# Binding a strand edge on a DUF5615 domain-containing protein

How does a small protein hold a surface that is both greasy and charged? This site on a DUF5615 domain-containing protein is a strand edge where isoleucines alternate with arginines. A binder must satisfy the exposed backbone while accommodating both kinds of side chain. All structures and outcomes here are computed, not measured.

The target: MIRFLIDEDMPRSTAPLLIQHGFPASDVRDIGLRSASDESIYAYAQKHGLTILTRDRGFGDIIRFPLSAHHGILVIRFPNETPTKTLNKFIVQQIVRLSETEIRGNVIIIDSKTIRIRRKEEK

The starting 66-residue minibinder: MPFYKEVAWPVTVDGRTHFRVEHYELEGPRATLRKAAVLSEATFARYVRESKASDDPLAVLRRLAA

Co-folded model of the target and the binder:
Amino acid sequence: MIRFLIDEDMPRSTAPLLIQHGFPASDVRDIGLRSASDESIYAYAQKHGLTILTRDRGFGDIIRFPLSAHHGILVIRFPNETPTKTLNKFIVQQIVRLSETEIRGNVIIIDSKTIRIRRKEEK
Amino acid sequence: MPFYKEVAWPVTVDGRTHFRVEHYELEGPRATLRKAAVLSEATFARYVRESKASDDPLAVLRRLAA
Repeated sequence: MIRFLIDEDMPRSTAPLLIQHGFPASDVRDIGLRSASDESIYAYAQKHGLTILTRDRGFGDIIRFPLSAHHGILVIRFPNETPTKTLNKFIVQQIVRLSETEIRGNVIIIDSKTIRIRRKEEK
Repeated sequence: MPFYKEVAWPVTVDGRTHFRVEHYELEGPRATLRKAAVLSEATFARYVRESKASDDPLAVLRRLAA
């Protein structure tokens, strides 16, 4: 089961909407991680088995956050002016297309036209 | 207006890091593989940059994999 940790550069409405659609989710602002470093957010996600959902491209850095070592990192690449309702609806639509095995340990970059999955070599 | 799923991962070719890229076209619940390629590290970096700017990332992959 995928459980999300929502970074603070996402709308506050994202976590409740994911919960409404059956995806456990916590916003970093609600669990004492407001203004926390990327590394602190990552450490929390590792400790609690959480998948990170963020707009911060830095979370896609596989040197900082090695593939296979984590529970998934989803990086959302939409223009800042994108309406919140549009962004949230699209995110839910794409998450339901992803399996747990496509998420776990991988970096997933989502924009309006593609889902890009980066995974570790299998052999 | 097609929607795509791309999966990419490192592979070793003659002791050097390359990237295998698989590109699927999404048609409702089905994903159809349209192109697979193994790109050098430099070509993969170019592919990532150009496909983000393109309305047709499959065409970018086909061109760079040629």

Each variant is built on, and compared with, the best sequence so far, which we call the working design.

## The paired strand and its neighbours

Would methionine in place of Trp9 and tyrosine in place of Phe44 strengthen the binder's grip? Trp9, on its first strand, rests against target Arg119 and Glu121; Phe44, on its helix, meets target Arg118. No, the predicted grip weakens. Met9 keeps both partners and adds target Lys120, while Tyr44 only grazes Arg118. Reduced aromatic packing at either position could be responsible.

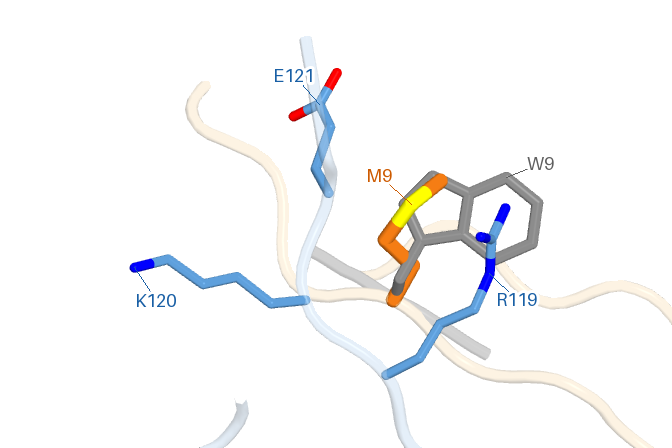
Methionine (orange) in place of Trp9 (gray), with target Arg119, Lys120 and Glu121 (blue). In every panel, a dashed line is a polar contact in that particular model; a bond that most other predictions lack is treated as absent in the text.

Would lysine in place of Glu6, with histidine in place of Phe44, make a stronger or weaker candidate? Glu6 forms salt bridges with target Arg116 and Arg118, the latter also Phe44's partner. Far weaker, the prediction suggests, with no reliable bound arrangement. A positive charge between two arginines is the likely problem.

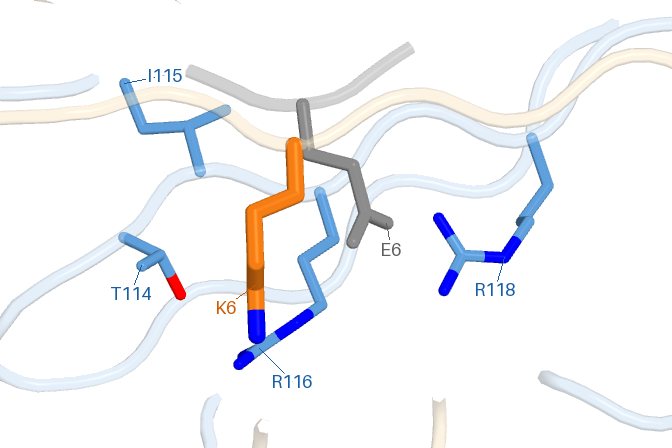
Lysine in place of Glu6, overlaid on the earlier pose, near target Arg116 and Arg118.

Does leucine in place of Tyr4, with glycine in place of Asp55, enhance binding? Tyr4 pairs its backbone with the target strand and touches Thr114 there; Asp55, in a loop, bridges to target Lys113. No, predicted binding is reduced. Leu4 preserves the tyrosine's contacts, but Gly55 holds nothing steadily, so the missing salt bridge may matter.

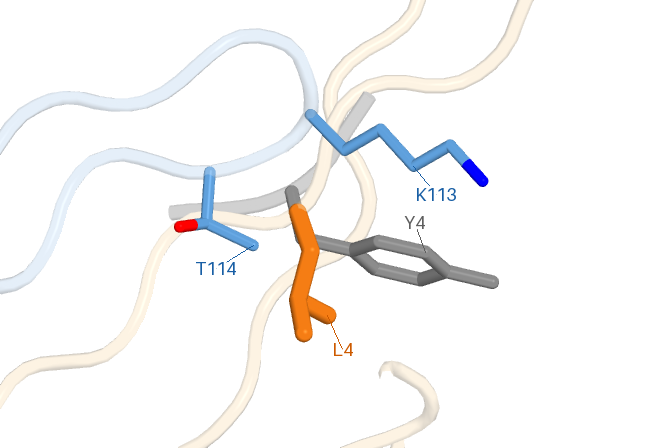
Leucine in place of Tyr4, beside target Lys113 and Thr114.

How do asparagine in place of Glu6 and lysine in place of Ala8 affect the bound state? Both original residues pair with the target backbone and contact its Arg118. The modelled complex is greatly destabilised, and the binder's position becomes uncertain. Removing an acid while adding a base probably turns attraction into repulsion.

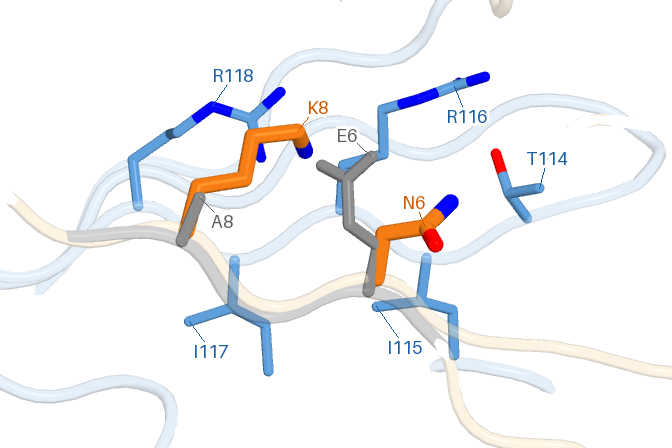
Asparagine in place of Glu6 and lysine in place of Ala8, overlaid on the earlier pose, along target Thr114 to Arg118.

Which way does binding move with leucine in place of Tyr4, beside target Thr114, and lysine in place of Glu6, beside the two target arginines? Sharply downward in the prediction, leaving no trustworthy pose. Leu4 has already proved compatible with strand pairing, so suspicion falls on the charge reversal.

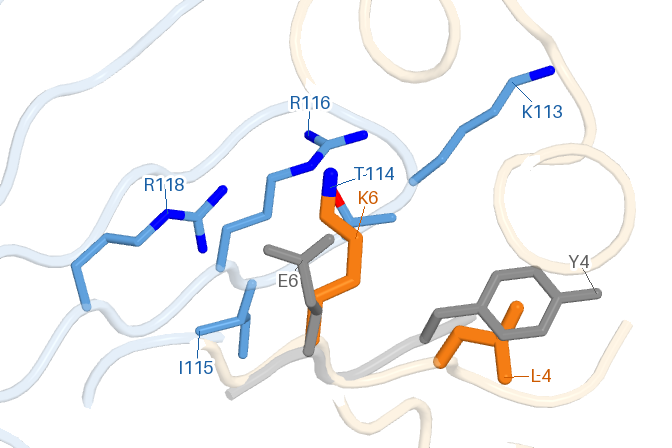
Leucine in place of Tyr4 and lysine in place of Glu6, overlaid on the earlier pose, near target Thr114, Arg116 and Arg118.

## The helix alongside the strand

What happens with asparagine in place of Lys5 and tyrosine in place of Lys52? Lys5 bridges to target Glu102 and touches Ile117; Lys52, on the helix, sits near the like charges of target Arg57 and Arg77. Predicted binding goes up, and both substitutions enter the working design.

The binder shifts, and its Phe3 leaves target Phe90 and Gln94. Asn5 hydrogen-bonds to target Ile115. Tyr52 lies against target Arg57, Val75, Arg77 and Ile109, with hydrogen bonds to Arg77 and the backbone of Arg55. Exchanging repulsion for aromatic packing plausibly helps, though Asn5 may share the credit.

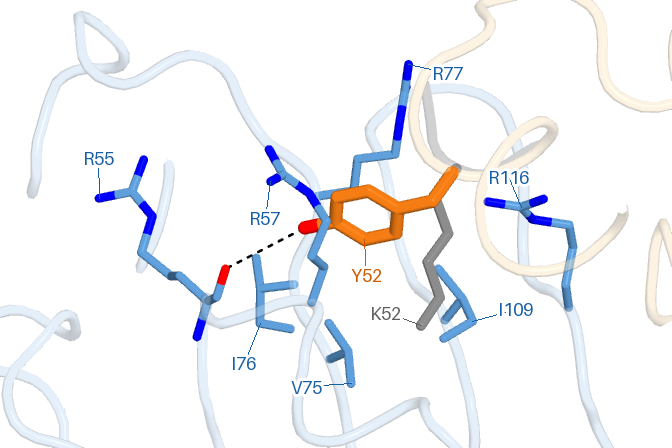
Tyrosine in place of Lys52, with the old binder overlaid on the new pose, among target Arg55, Arg57, Val75, Arg77 and Ile109.

Would tyrosine in place of Glu6 and aspartate in place of Tyr52 tighten the grip? Glu6 now bridges to target Arg118, and Tyr52 fills the patch just described. No, the computed grip is far weaker, with no dependable placement. An acid at position 52 apparently cannot make up for losing both the ring there and the acid on the strand.

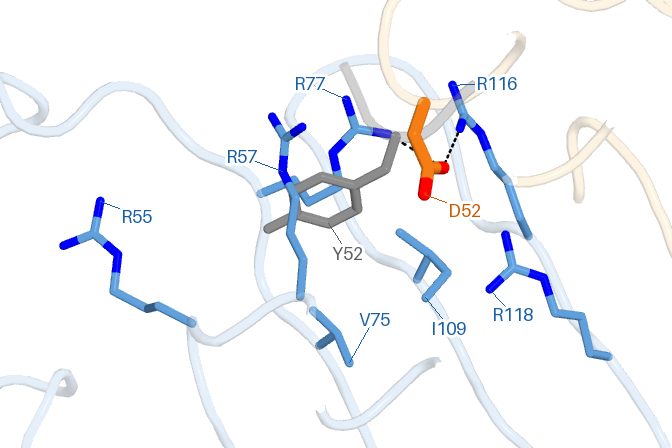
Aspartate in place of Tyr52, with target Arg57, Val75, Arg77 and Ile109.

Is the candidate stronger or weaker with tyrosine in place of Trp9 and glutamate in place of Val48? Trp9 touches target Arg119, Glu121 and Glu122; Val48, on the helix, touches target Arg118. Stronger, by the prediction, and both are carried forward.

Tyr9 hydrogen-bonds to target Glu122, Glu48 forms a salt bridge with target Arg118, and Glu6 regains its bridge to target Arg116. Each substitution gives a charged neighbour a polar partner, so either could contribute.

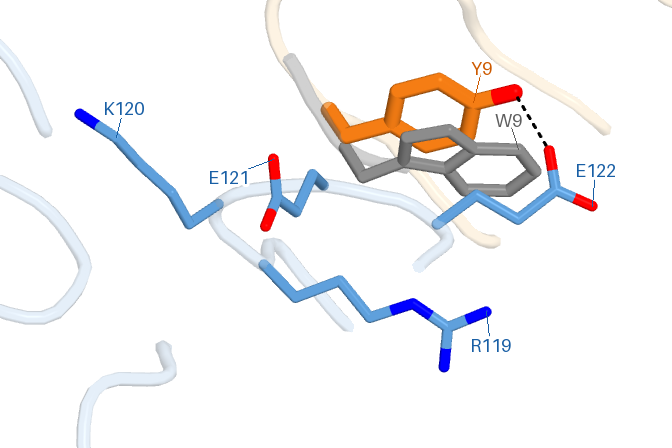
Tyrosine in place of Trp9, beside target Arg119 to Glu122.

Does isoleucine in place of Tyr4, with threonine in place of Glu48, improve binding? Tyr4 currently hydrogen-bonds to target Glu102 and covers Ile115 and Ile117, while Glu48 holds target Arg118. No, computed binding falls. Ile4 retains only Ile117, and Thr48 offers Arg118 a neutral hydrogen bond. The binder's Glu6 also loses its bridge to that arginine, so poorer charge pairing may contribute.

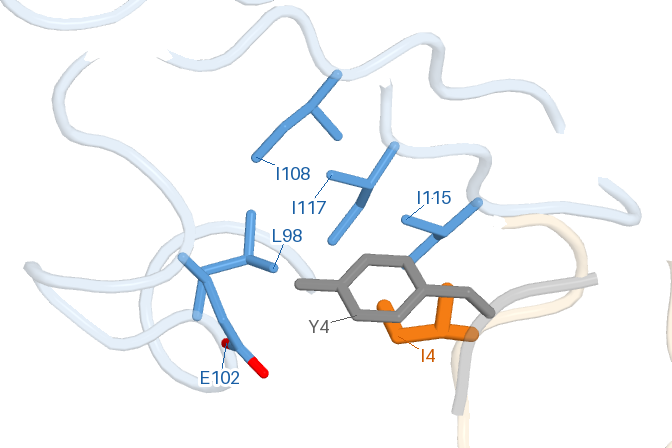
Isoleucine in place of Tyr4, near target Glu102, Ile115 and Ile117.

## Along the target's arginines and isoleucines

What do aspartate in place of Ala8 and tyrosine in place of Phe19 do to the bound state? Ala8 adjoins target Arg118; Phe19, on the second strand, touches target Ile62. The predicted complex is destabilised. Asp8 gains a bridge to Arg118 and Tyr19 keeps Ile62, but the pose shifts, breaking the links from Tyr4 to target Glu102 and from Glu6 to target Arg118. Those losses may outweigh the gain.

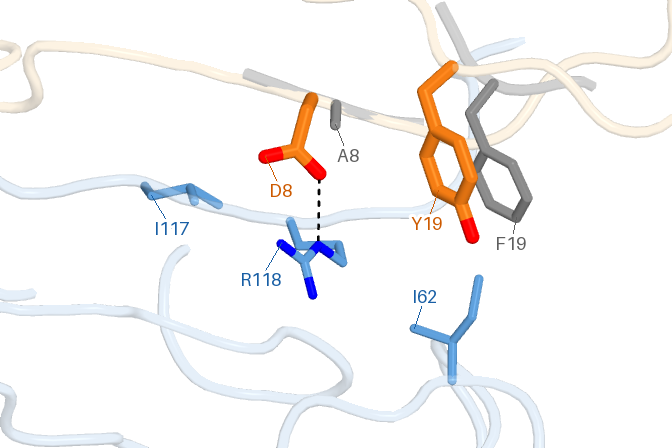
Aspartate in place of Ala8 and tyrosine in place of Phe19, with target Ile62, Ile117 and Arg118.

In which direction do tyrosine in place of Glu6 and valine in place of Ala8 move binding? Glu6 bridges to target Arg116 and Arg118, and Ala8 touches the latter. Steeply downward, as modelled. Both new residues pair with the target backbone, but Glu6's salt bridges are gone, suggesting that strand pairing alone is insufficient.

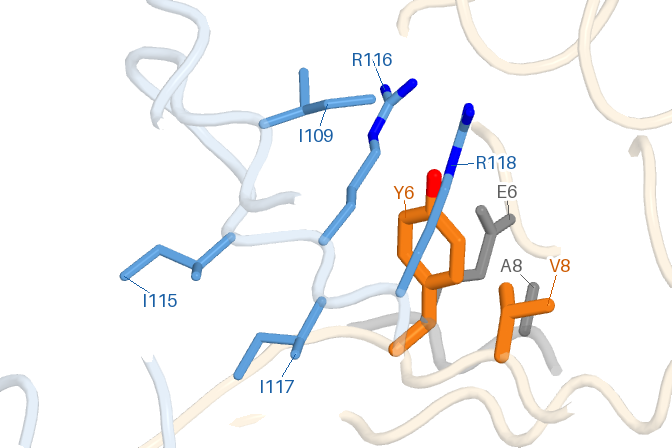
Tyrosine in place of Glu6 and valine in place of Ala8, along target Ile115 to Arg118.

What becomes of binding with leucine in place of Glu6 and phenylalanine in place of Glu48, the two acids holding target Arg118? It is predicted to drop steeply, and no convincing pose emerges. Hydrophobic groups here would probably screen the target's arginines from water without compensating their charge.

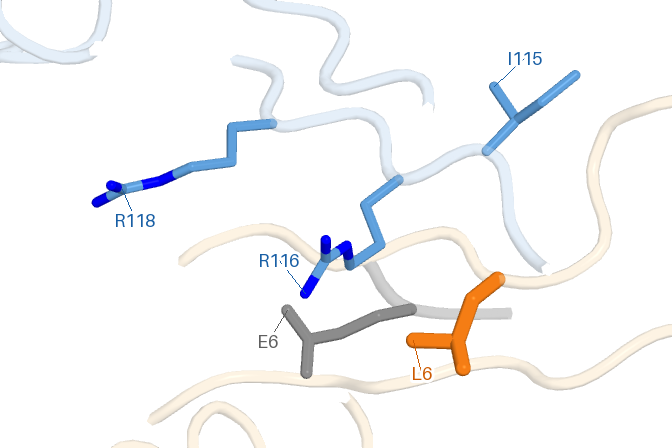
Leucine in place of Glu6, with target Ile115, Arg116 and Arg118.

Would asparagine in place of Tyr4 and lysine in place of Glu6 strengthen the hold? Tyr4 contacts target Glu102, Ile115 and Ile117; Glu6 pairs with target Arg116 and Arg118. No, the expected hold is much weaker. As with every Lys6 variant, the binder cannot be placed with confidence, consistent with charge repulsion.

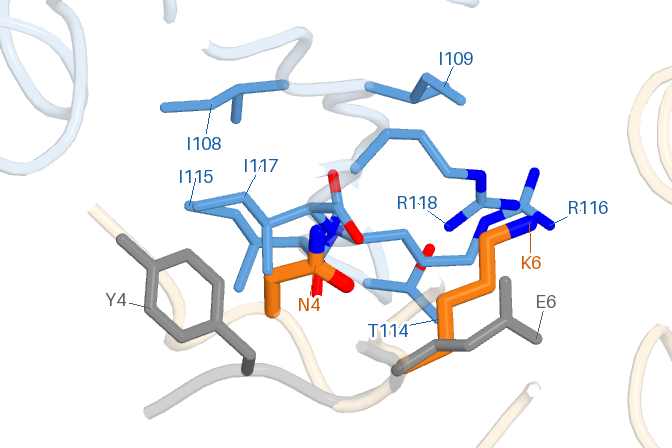
Asparagine in place of Tyr4 and lysine in place of Glu6, overlaid on the earlier pose, along target Thr114 to Arg118.

Would leucine in place of Tyr4, the partner of target Glu102, and valine in place of Pro10, which touches target Lys120, give a stronger or weaker candidate? Much weaker, in the prediction. In a shifted pose, Val10 reaches target Ile62 and Leu67 and adds backbone hydrogen bonds. However, Leu4 cannot replace the tyrosine's bond to Glu102, and Glu6 loses its bridge to target Arg116. Longer strand pairing apparently does not compensate.

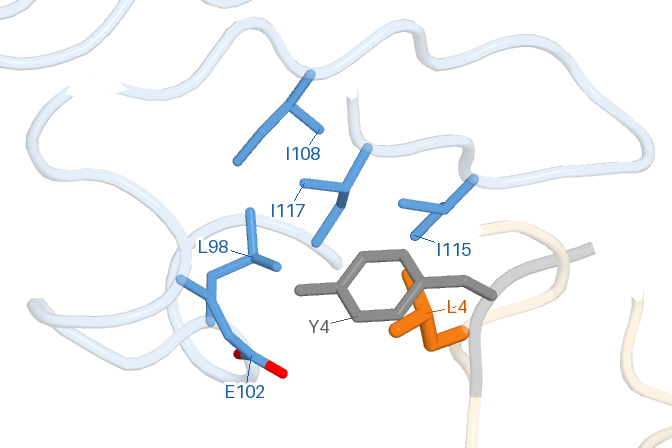
Leucine in place of Tyr4, near target Glu102, Ile115 and Ile117.

Is binding enhanced by aspartate in place of Ala8 and leucine in place of His23? Ala8 lies against target Arg118; His23, on the second strand, has no consistent target contact. Yes, predicted binding is enhanced, and both join the working design.

Asp8 bridges to target Arg118, and the pose shifts so that Tyr4 trades target Glu102 for backbone pairing with Lys113 and Ile115. Leu23 finds no lasting partner. The same aspartate lost ground alongside Tyr19, so its companion matters, although direct contacts do not explain Leu23's part.

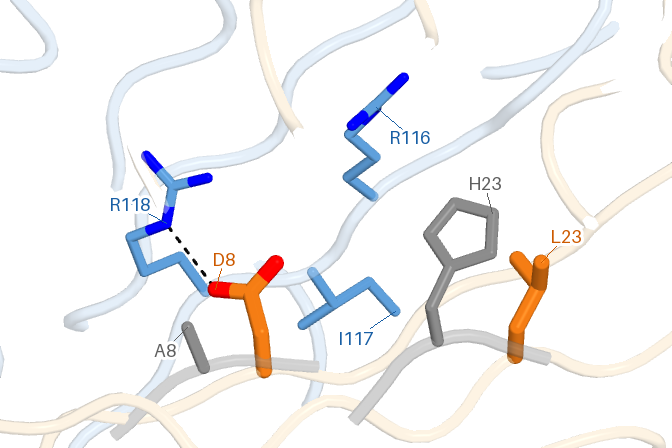
Aspartate in place of Ala8 and leucine in place of His23, with target Arg116, Ile117 and Arg118.

## The rim and the centre

How does the bound state respond to asparagine in place of Met1 and tryptophan in place of Glu48? Met1 just brushes target Phe90, Arg97 and Ser112, while Glu48 bridges to target Arg118. The computed complex is greatly destabilised. Asn1 skims target Lys113, and Trp48 spreads over target Ile109, Arg116 and Arg118. The binder's Pro10 and Phe19 lose target Leu67 and Ile62, respectively. Bulk seems a poor substitute for charge here.

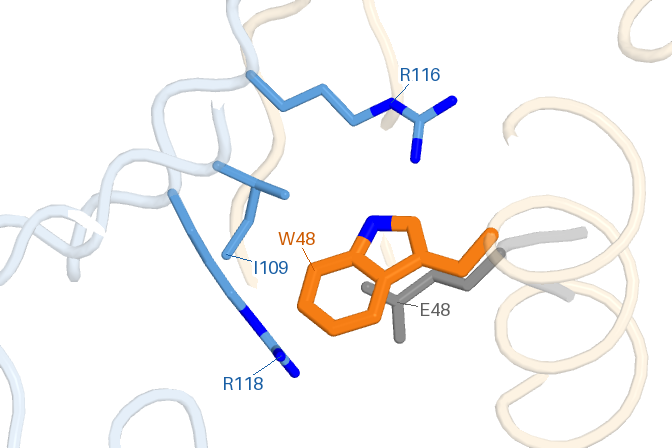
Tryptophan in place of Glu48, with target Ile109, Arg116 and Arg118.

Where does binding move with tryptophan in place of Asn5 and aspartate in place of Leu26, which now only graze target Ile115 and Arg97, respectively? Essentially nowhere; the prediction stays about flat, and neither is kept. Trp5 covers target Arg97, Leu98, Ile115 and Ile117, and Asp26 bridges to Arg97. Lost packing by the binder's Tyr4 and Phe19 may offset these gains.

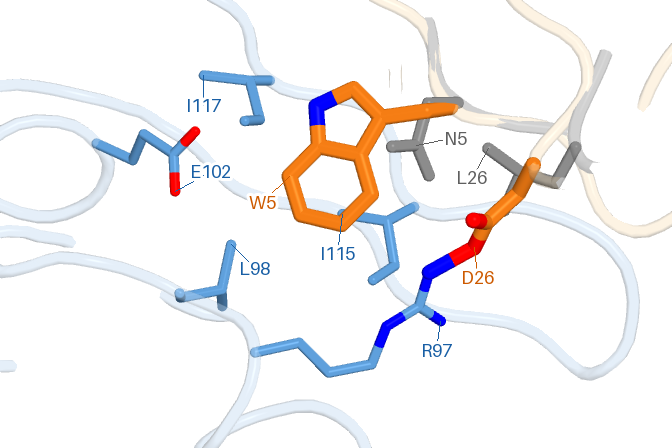
Tryptophan in place of Asn5 and aspartate in place of Leu26, near target Arg97, Leu98, Ile115 and Ile117.

What happens with isoleucine in place of Glu6 and threonine in place of Tyr52? Glu6 bridges to target Arg116, and Tyr52 now rests on target Arg77 and Asp111. Predicted binding goes down. Ile6 keeps the backbone pairing without the charge, while Thr52 hydrogen-bonds to Arg77. New links from Tyr47 to target Arg116 and from Asp55 to target Lys113 may cushion the loss.

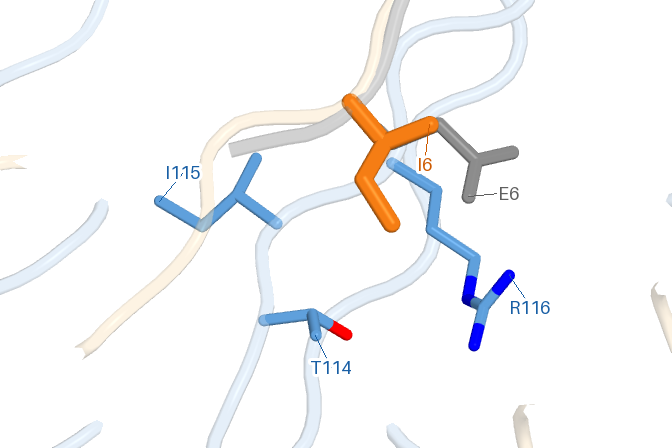
Isoleucine in place of Glu6, beside target Thr114, Ile115 and Arg116.

## The whole interface

The best design carries Asn5, Asp8, Tyr9, Leu23, Glu48 and Tyr52. It is predicted to bind far better than the start, through a confidently modelled interface.

Its sequence: MPFYNEVDYPVTVDGRTHFRVELYELEGPRATLRKAAVLSEATFARYERESYASDDPLAVLRRLAA

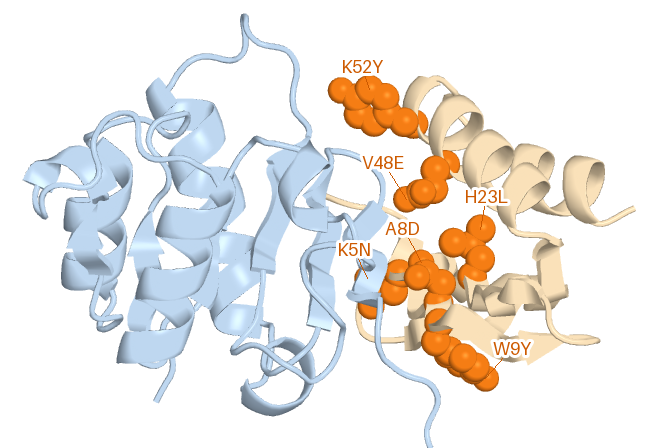
The final complex, with the target pale blue, the binder pale orange and the side chains that differ from the start as orange spheres.

What, then, does this target want? Substitutions come in pairs throughout, so each position's role remains an inference. The predictions favour a binder strand whose positions 4, 6 and 8 pair with the backbone of target Lys113, Ile115, Ile117 and Arg119, with acids facing the intervening arginines. Glu6, opposite target Arg116, has the strongest support, since every variant replacing it fares worse. Glu48 holds target Arg118 from the helix, and Asp8 can join it, depending on the surrounding sequence.

Around this charged centre, the predictions favour tyrosines, which can both pack and hydrogen-bond: at binder position 4 on the paired strand, at 9 near target Arg119 and Glu121, and at 52 against target Arg77. The binder's Pro2, Pro10 and Phe19 cover nonpolar patches around target Phe90, Ile62 and Leu67.

They disfavour lysine facing the target's arginines, and neutral or bulky hydrophobic replacements for the binder's Glu6 and Glu48. Extra contacts alone do not ensure better predicted binding, so weigh each against the salt bridges and packing it displaces.